# Shaping a nanobody against flagellar assembly factor FliW

The target is flagellar assembly factor FliW from an unclassified Ruminococcus.

Target sequence: MIIKTRDFGEIEIDEKEIVTFKCPVLGFDEFTKYVVLIDESIGENFGWLQSTEESELCFTLANPKLIGDDYKPIINKDFLNAVGGSYDEMWLVAVINEDVSNSKVNLKSPIIINTKEKLGAQAISESPLPVRYQLFSGKESE

Starting nanobody, numbered sequentially along the chain: QVQLVESGGGLVQAGGSLRLSCAASGSDYRIAIAGWYRQAPGKQRELVAAIIFGTGTSYADSVKGRFTLSRDNAKNTVYLQMNSLKPEDTAVYYCNVNIDGNYWGQGTQVTVSS

Co-folded model of the target and the binder:
Amino acid sequence: MIIKTRDFGEIEIDEKEIVTFKCPVLGFDEFTKYVVLIDESIGENFGWLQSTEESELCFTLANPKLIGDDYKPIINKDFLNAVGGSYDEMWLVAVINEDVSNSKVNLKSPIIINTKEKLGAQAISESPLPVRYQLFSGKESE
Amino acid sequence: QVQLVESGGGLVQAGGSLRLSCAASGSDYRIAIAGWYRQAPGKQRELVAAIIFGTGTSYADSVKGRFTLSRDNAKNTVYLQMNSLKPEDTAVYYCNVNIDGNYWGQGTQVTVSS
């Protein structure tokens, strides 16, 4: 199928790649269908969660590996059940600032995806994790 | 094991140029995020140049127009080209890169004489 996007123009996606969010992205409850877009030229460090329902709705995703091995959010059963009992992909929602040194990621509420069932959720970790974690070292954020 | 090798520092006259390099080895992953920081004696470390690959680059106001951050993907290396150097640019310069976590270079002294 072909979808319109604000940032990528018209793109062709495989309908089988559409992820249905049973626990919506916080603040966007009315949108449940997304595709994860990867640009191979920048690798798997970043991606985009593009709505298939609203062309201007797109979230920047950061790979949790950028946080390091200490990032271990606690995901409760309600979120696991929403994605079919397990997940095999995790992304962090990032906000890229015009001054890139002020860019942040949400460690509290990771995106989890079961890629076999094509189910997604924005989970809320039971751990005390920041919502606005600074991507550049040596900076603190709330 | 990721290793960072910094080079390119030294003593230079005001108005001169230096190019700092920060090369990463020991990983199959490319640098995703990089920054150059500097710390002058008795001052806090400050970020002078920052890049998120594929997204953008930003600079501290004190170095805009004089410093340029660039990258060589084939060598997994980031560069800081420093032009029109001033005595107040004298500091230890550190690269910080994110590959699968944060890694810091050892620091390279830059001294700008008047």

All structures and binding effects here are computed, and only experiments could confirm them.

## The CDR loops and their neighbouring residues

The first variant changes tyrosine 29 to leucine in CDR1 and isoleucine 52 to methionine in CDR2, and it ranks far worse than the start. Tyr29 only grazes FliW's Lys65, whereas Ile52 nestles against the target's Phe46, Val100 and Phe136. A flexible methionine may suit that hydrophobic patch less well, but no reliable complex is predicted and neither change can be singled out.

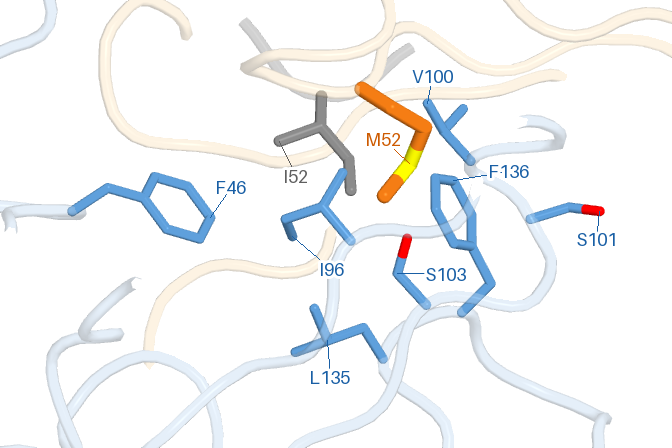
Isoleucine 52 to methionine, overlaid on the starting pose, with the old side chain gray, the new one orange and target residues, including Phe46, Val100 and Phe136, blue. Only one of the repeated predictions is pictured each time, with dashes for its possible hydrogen bonds; some don't hold up in repeat predictions, and the text doesn't count them.

Changing tyrosine 29 to tryptophan and, in CDR3, asparagine 98 to histidine gives a predicted gain. The larger indole lies against target Glu44, Asn45 and Lys65, covering surface that tyrosine hardly reaches. His98 keeps asparagine's hydrogen bond to the backbone of target Leu66 but loses the packing there. Elsewhere, binder Ile52 picks up target Ile96, while binder Ser58 stops packing against target Asp99. Either change could be responsible, and both carry forward.

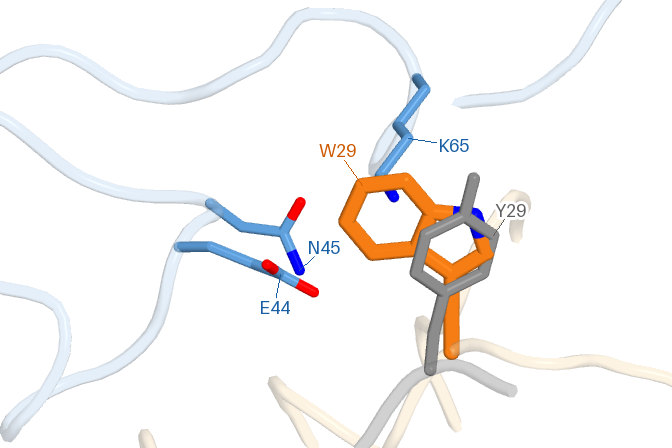
Tyrosine 29 to tryptophan, beside target Glu44, Asn45 and Lys65.

With alanine 34 to valine and glycine 35 to glutamate, both in CDR1, predicted affinity falls steeply. The original residues just brush target Phe136, and the variant has no dependable pose. Extra bulk, or a carboxylate shielded from water near a phenyl ring, could be the cost.

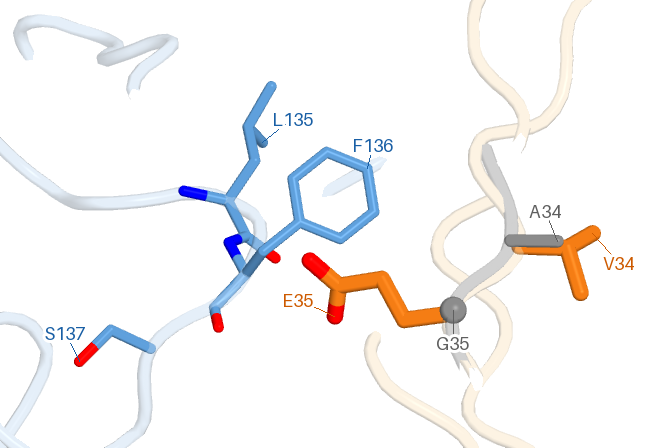
Alanine 34 to valine and glycine 35 to glutamate, overlaid on the earlier pose by target Leu135, Phe136 and Ser137.

Phenylalanine 53 to tyrosine in CDR2, with asparagine 102 to aspartate in CDR3, makes a much poorer predicted binder. In the best design so far, Phe53 rests on target Ile42, and Asn102 skims target Leu66, Ile67 and Tyr133. Both changes add polarity beside largely hydrophobic side chains, a plausible penalty, although the variant's placement is too uncertain to show it.

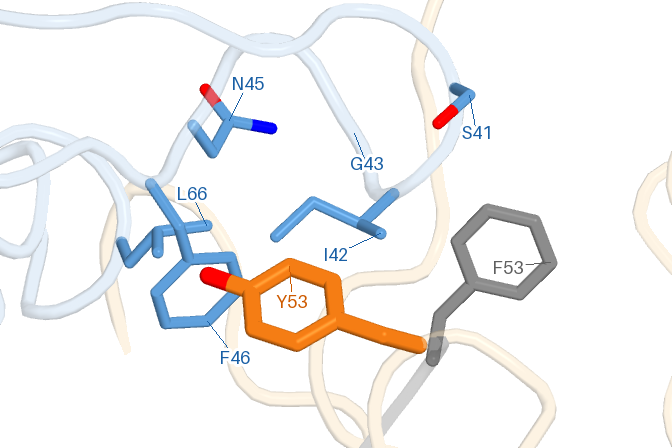
Phenylalanine 53 to tyrosine, superimposed on the earlier pose near target Ile42, Asn45 and Phe46.

## Around the target's Phe46 and Phe136

The next variant takes isoleucine 33 to leucine in CDR1 and phenylalanine 53 to leucine, and the modelled interaction gets weaker. Ile33 spans target Phe46, Leu135 and Phe136, while leucine, branching farther from the backbone, lets go of Phe46. Leu53 still meets target Ile42, though with a smaller side chain. These differences may outweigh the new packing of binder Thr55 on target Val100 and binder Ser58 on target Asp99.

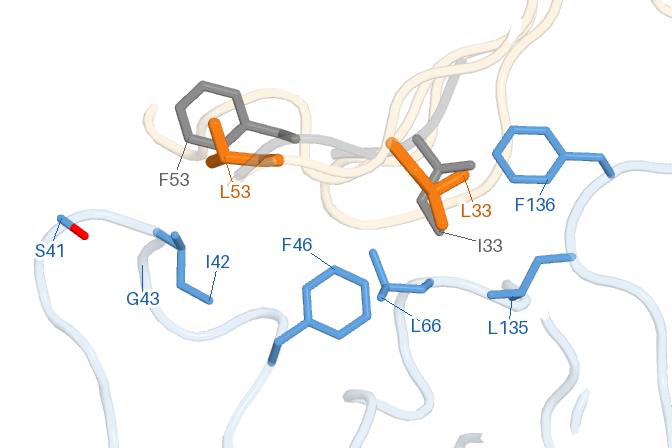
Isoleucine 33 to leucine and phenylalanine 53 to leucine, with target Ile42, Phe46, Leu135 and Phe136.

Isoleucine 33 to tyrosine together with alanine 34 to phenylalanine brings a large predicted loss. No credible binding geometry emerges. Since Ile33 already fits against the target's hydrophobic patch and Ala34 borders its Phe136, there is probably too little room for the added rings.

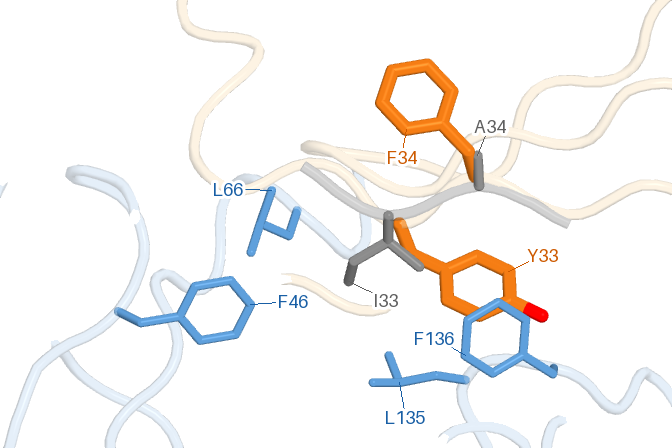
Isoleucine 33 to tyrosine and alanine 34 to phenylalanine, placed on the earlier pose among target Phe46, Leu66, Leu135 and Phe136.

A variant combining alanine 50 to tyrosine in CDR2 with asparagine 102 to isoleucine ranks far worse. The methyl of Ala50 sits directly against target Ser101 and Phe136, so a phenol ring would be expected to crowd them. Asn102 is only loosely engaged, but without a trustworthy complex its share is unknown.

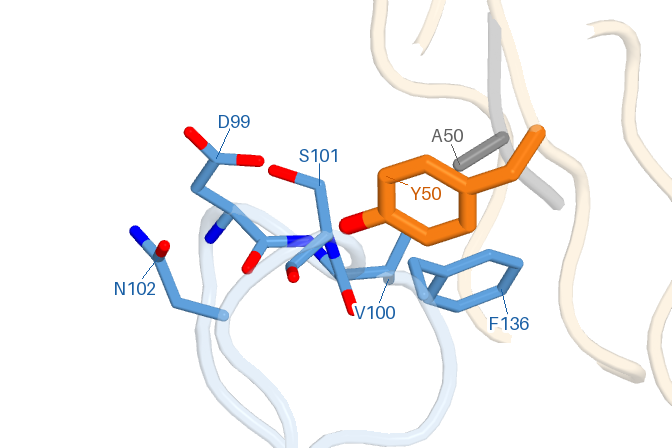
Alanine 50 to tyrosine, overlaid on the earlier pose near target Val100, Ser101 and Phe136.

On changing isoleucine 52 to leucine and asparagine 102 to serine, predicted affinity falls. Leu52 holds target Phe46, Val100 and Phe136 but misses Ile96. Of asparagine's glancing contacts, Ser102 retains only target Leu66, and binder Ser58 regains its packing against target Asp99. As at position 33, leucine gives up a contact that isoleucine makes, suggesting that shape matters as well as hydrophobicity.

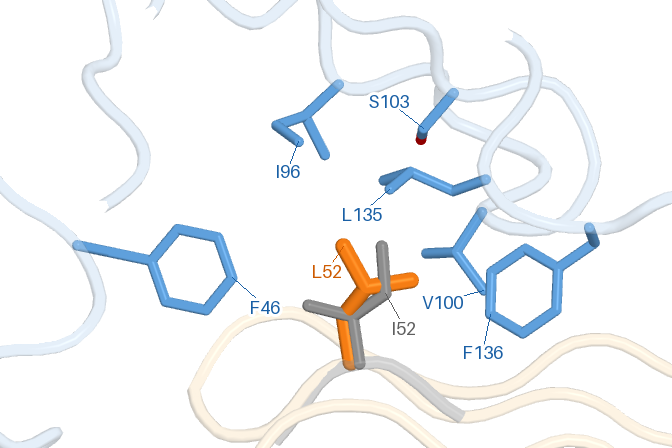
Isoleucine 52 to leucine, among target Phe46, Ile96, Val100 and Phe136.

Alanine 32 to threonine in CDR1, paired with alanine 50 to valine, leaves the modelled interaction much weaker. Ala32 lies lightly against target Asn45, Phe46 and Leu66, and Ala50 abuts target Ser101 and Phe136. The variant cannot be placed reliably, so perhaps even a small branched side chain overfills one of these sites.

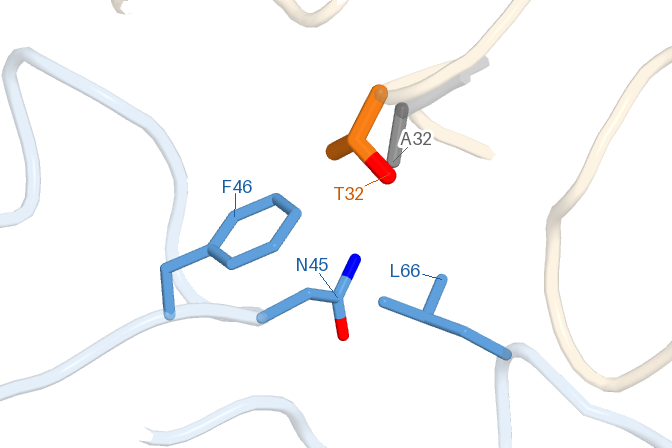
Alanine 32 to threonine, superimposed on the earlier pose by target Asn45, Phe46 and Leu66.

## CDR1, CDR3 and the target's Lys65 helix

Glycine 35 to valine with glycine 101 to proline in CDR3 produces a large predicted loss. Gly101 makes a main-chain hydrogen bond with target Lys65, which proline, with its constrained backbone and missing amide hydrogen, could disrupt. Valine also adds bulk near target Phe136. Both explanations are inferences, as no convincing complex results.

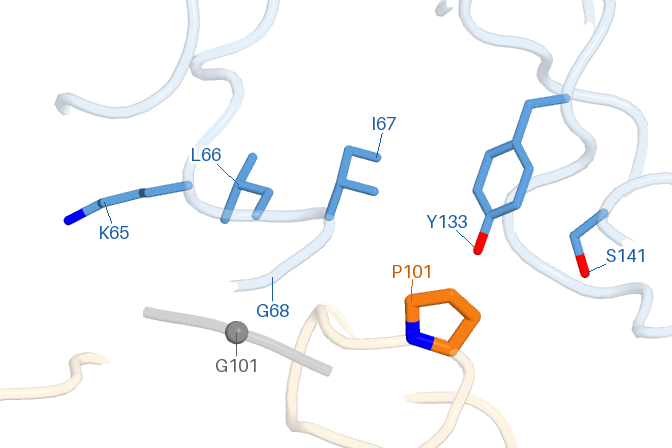
Glycine 101 to proline, overlaid on the earlier pose beside target Lys65, Leu66 and Ile67.

With tryptophan 29 to aspartate and, in CDR2, isoleucine 51 to threonine, predicted affinity rises. Asp29 trades the indole's broad packing for a salt bridge to target Lys65, despite the like charge of target Glu44 nearby. Residue 51 only skirts target Val100 and Phe136, before and after. The charge pair is the likelier cause, though it is not tested alone, and both changes are kept.

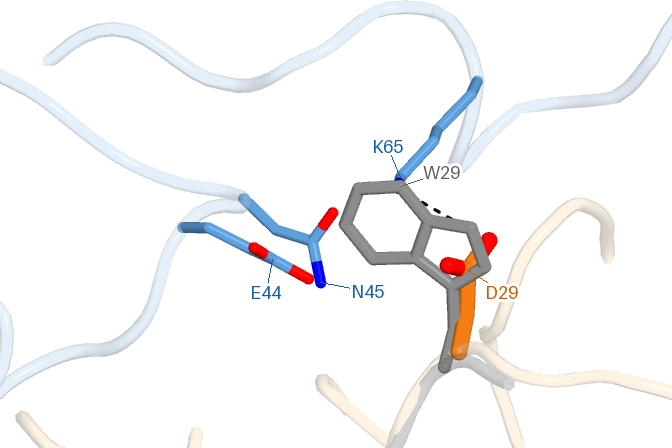
Tryptophan 29 to aspartate, with target Glu44, Asn45 and Lys65.

Changing glycine 35 to serine and aspartate 100 to serine in CDR3 yields a far poorer predicted binder. Residue 100 stays at the fringe of target Lys65 and Gly68, but loses a negative charge that may attract the lysine. Ser35 presses on target Phe136, which glycine merely approaches, while the binder's framework Leu47 loses its packing on that ring. A new contact may thus come at the expense of a more useful one.

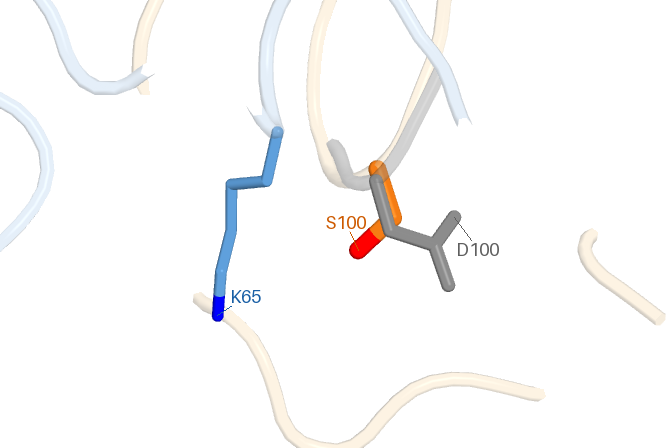
Aspartate 100 to serine, near target Lys65.

## CDR2 and the target's Ile96 to Ser101 loop

Alanine 50 to serine with serine 58 to tyrosine, both in CDR2, ranks far worse than the best design so far. Ser58 hydrogen bonds to target Asp99 and the backbone of Val100, a geometry the much longer tyrosine is unlikely to reproduce. Ser50 would put a hydroxyl where a methyl meets target Ser101 and Phe136. The variant's pose is unresolved, but tight space at position 50 would fit all the replacements tried there.

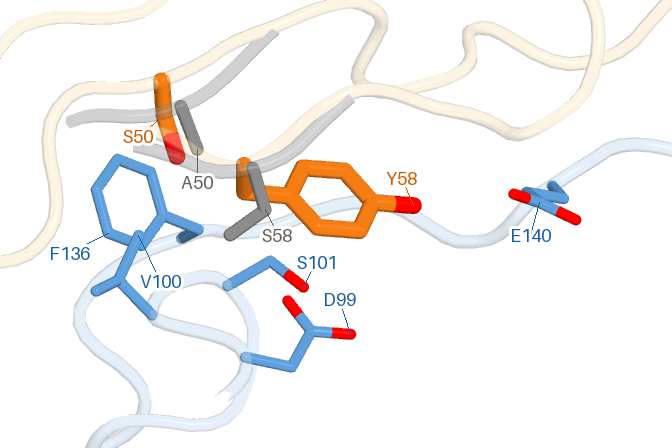
Serine 58 to tyrosine and alanine 50 to serine, placed on the earlier pose near target Asp99, Val100, Ser101 and Phe136.

Threonine 51 to methionine and threonine 55 to lysine, also in CDR2, make the modelled interaction stronger. Thr55 scarcely reaches target Ile96 and Val100, whereas Lys55 lies against Phe46 and Ile96, plausibly using its long hydrocarbon stem. Met51 remains marginal to target Val100 and Phe136. Binder Leu47, Phe53 and Ser58 gain packing on target Ser101, Ile42 and Asp99 respectively, though Ser58 loses its bond to the Val100 backbone. The contacts point toward the lysine without isolating it, and both changes carry forward.

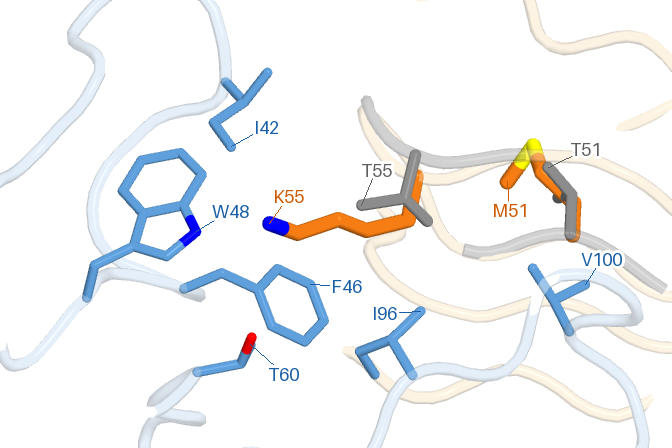
Threonine 55 to lysine and threonine 51 to methionine, with target Ile42, Phe46, Ile96 and Val100.

Glycine 35 to methionine alongside methionine 51 to valine sends predicted affinity sharply down. Gly35 is in slight contact with target Phe136, and Met51 with target Val100 and Phe136, and no reliable pose survives their replacement. Position 51 has accepted quite different side chains, whereas every variant altering Gly35 ranks far worse, so suspicion falls on the loss of glycine.

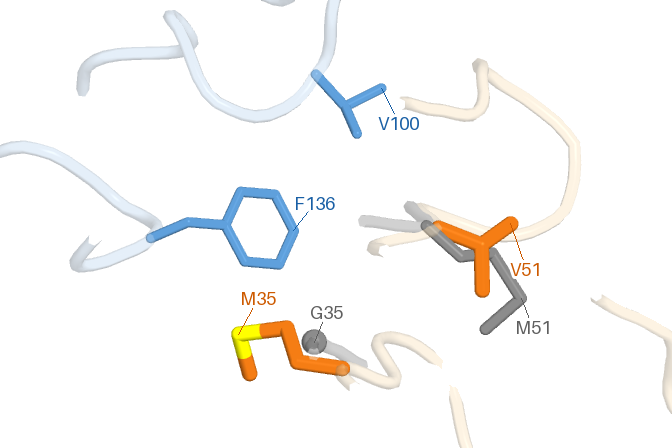
Methionine 51 to valine and glycine 35 to methionine, near target Val100 and Phe136.

## The interface as a whole

The best design overall carries Asp29, Met51, Lys55 and His98. It ranks far better than the start, and its interface is predicted with confidence.

Its sequence: QVQLVESGGGLVQAGGSLRLSCAASGSDDRIAIAGWYRQAPGKQRELVAAMIFGKGTSYADSVKGRFTLSRDNAKNTVYLQMNSLKPEDTAVYYCNVHIDGNYWGQGTQVTVSS

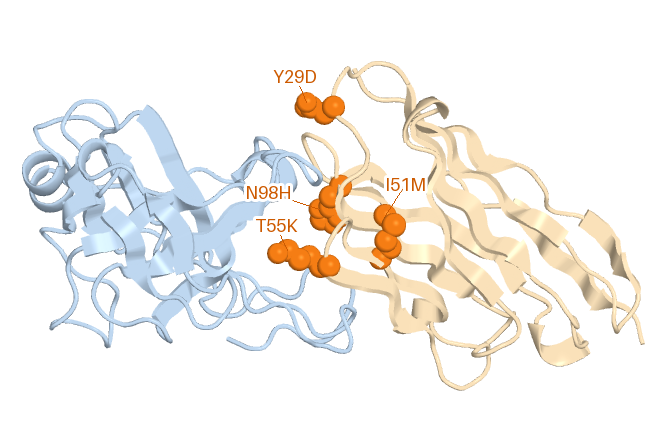
The whole final complex, with the target pale blue, the binder pale orange and side chains that differ from the start as orange spheres.

The predictions favor a closely fitted hydrophobic centre, with binder Ile33 and Ile52 covering FliW's Phe46 and Phe136. Binder Leu47 and Ala50 support it against target Ser101 and Phe136, while binder Phe53 offers a ring to target Ile42. A long side chain at position 55 extends the packing over target Phe46 and Ile96.

Around that centre, they favor well-placed polar groups: an acidic residue at binder position 29 for target Lys65, and a small hydroxyl at 58 for target Asp99 and the Ser101 backbone. Binder Tyr37, His98 and Gly101 hydrogen bond to the target's backbone at Ser137, Leu66 and Lys65 respectively.

The predictions argue against any side chain at binder position 35, anything larger than alanine at 32, 34 or 50, leucine at 33 or 52, a bulky ring at 58 and proline at 101. Because the changes come in pairs, these warnings are firmest at 35 and 50, where chemically different replacements all accompany large predicted losses.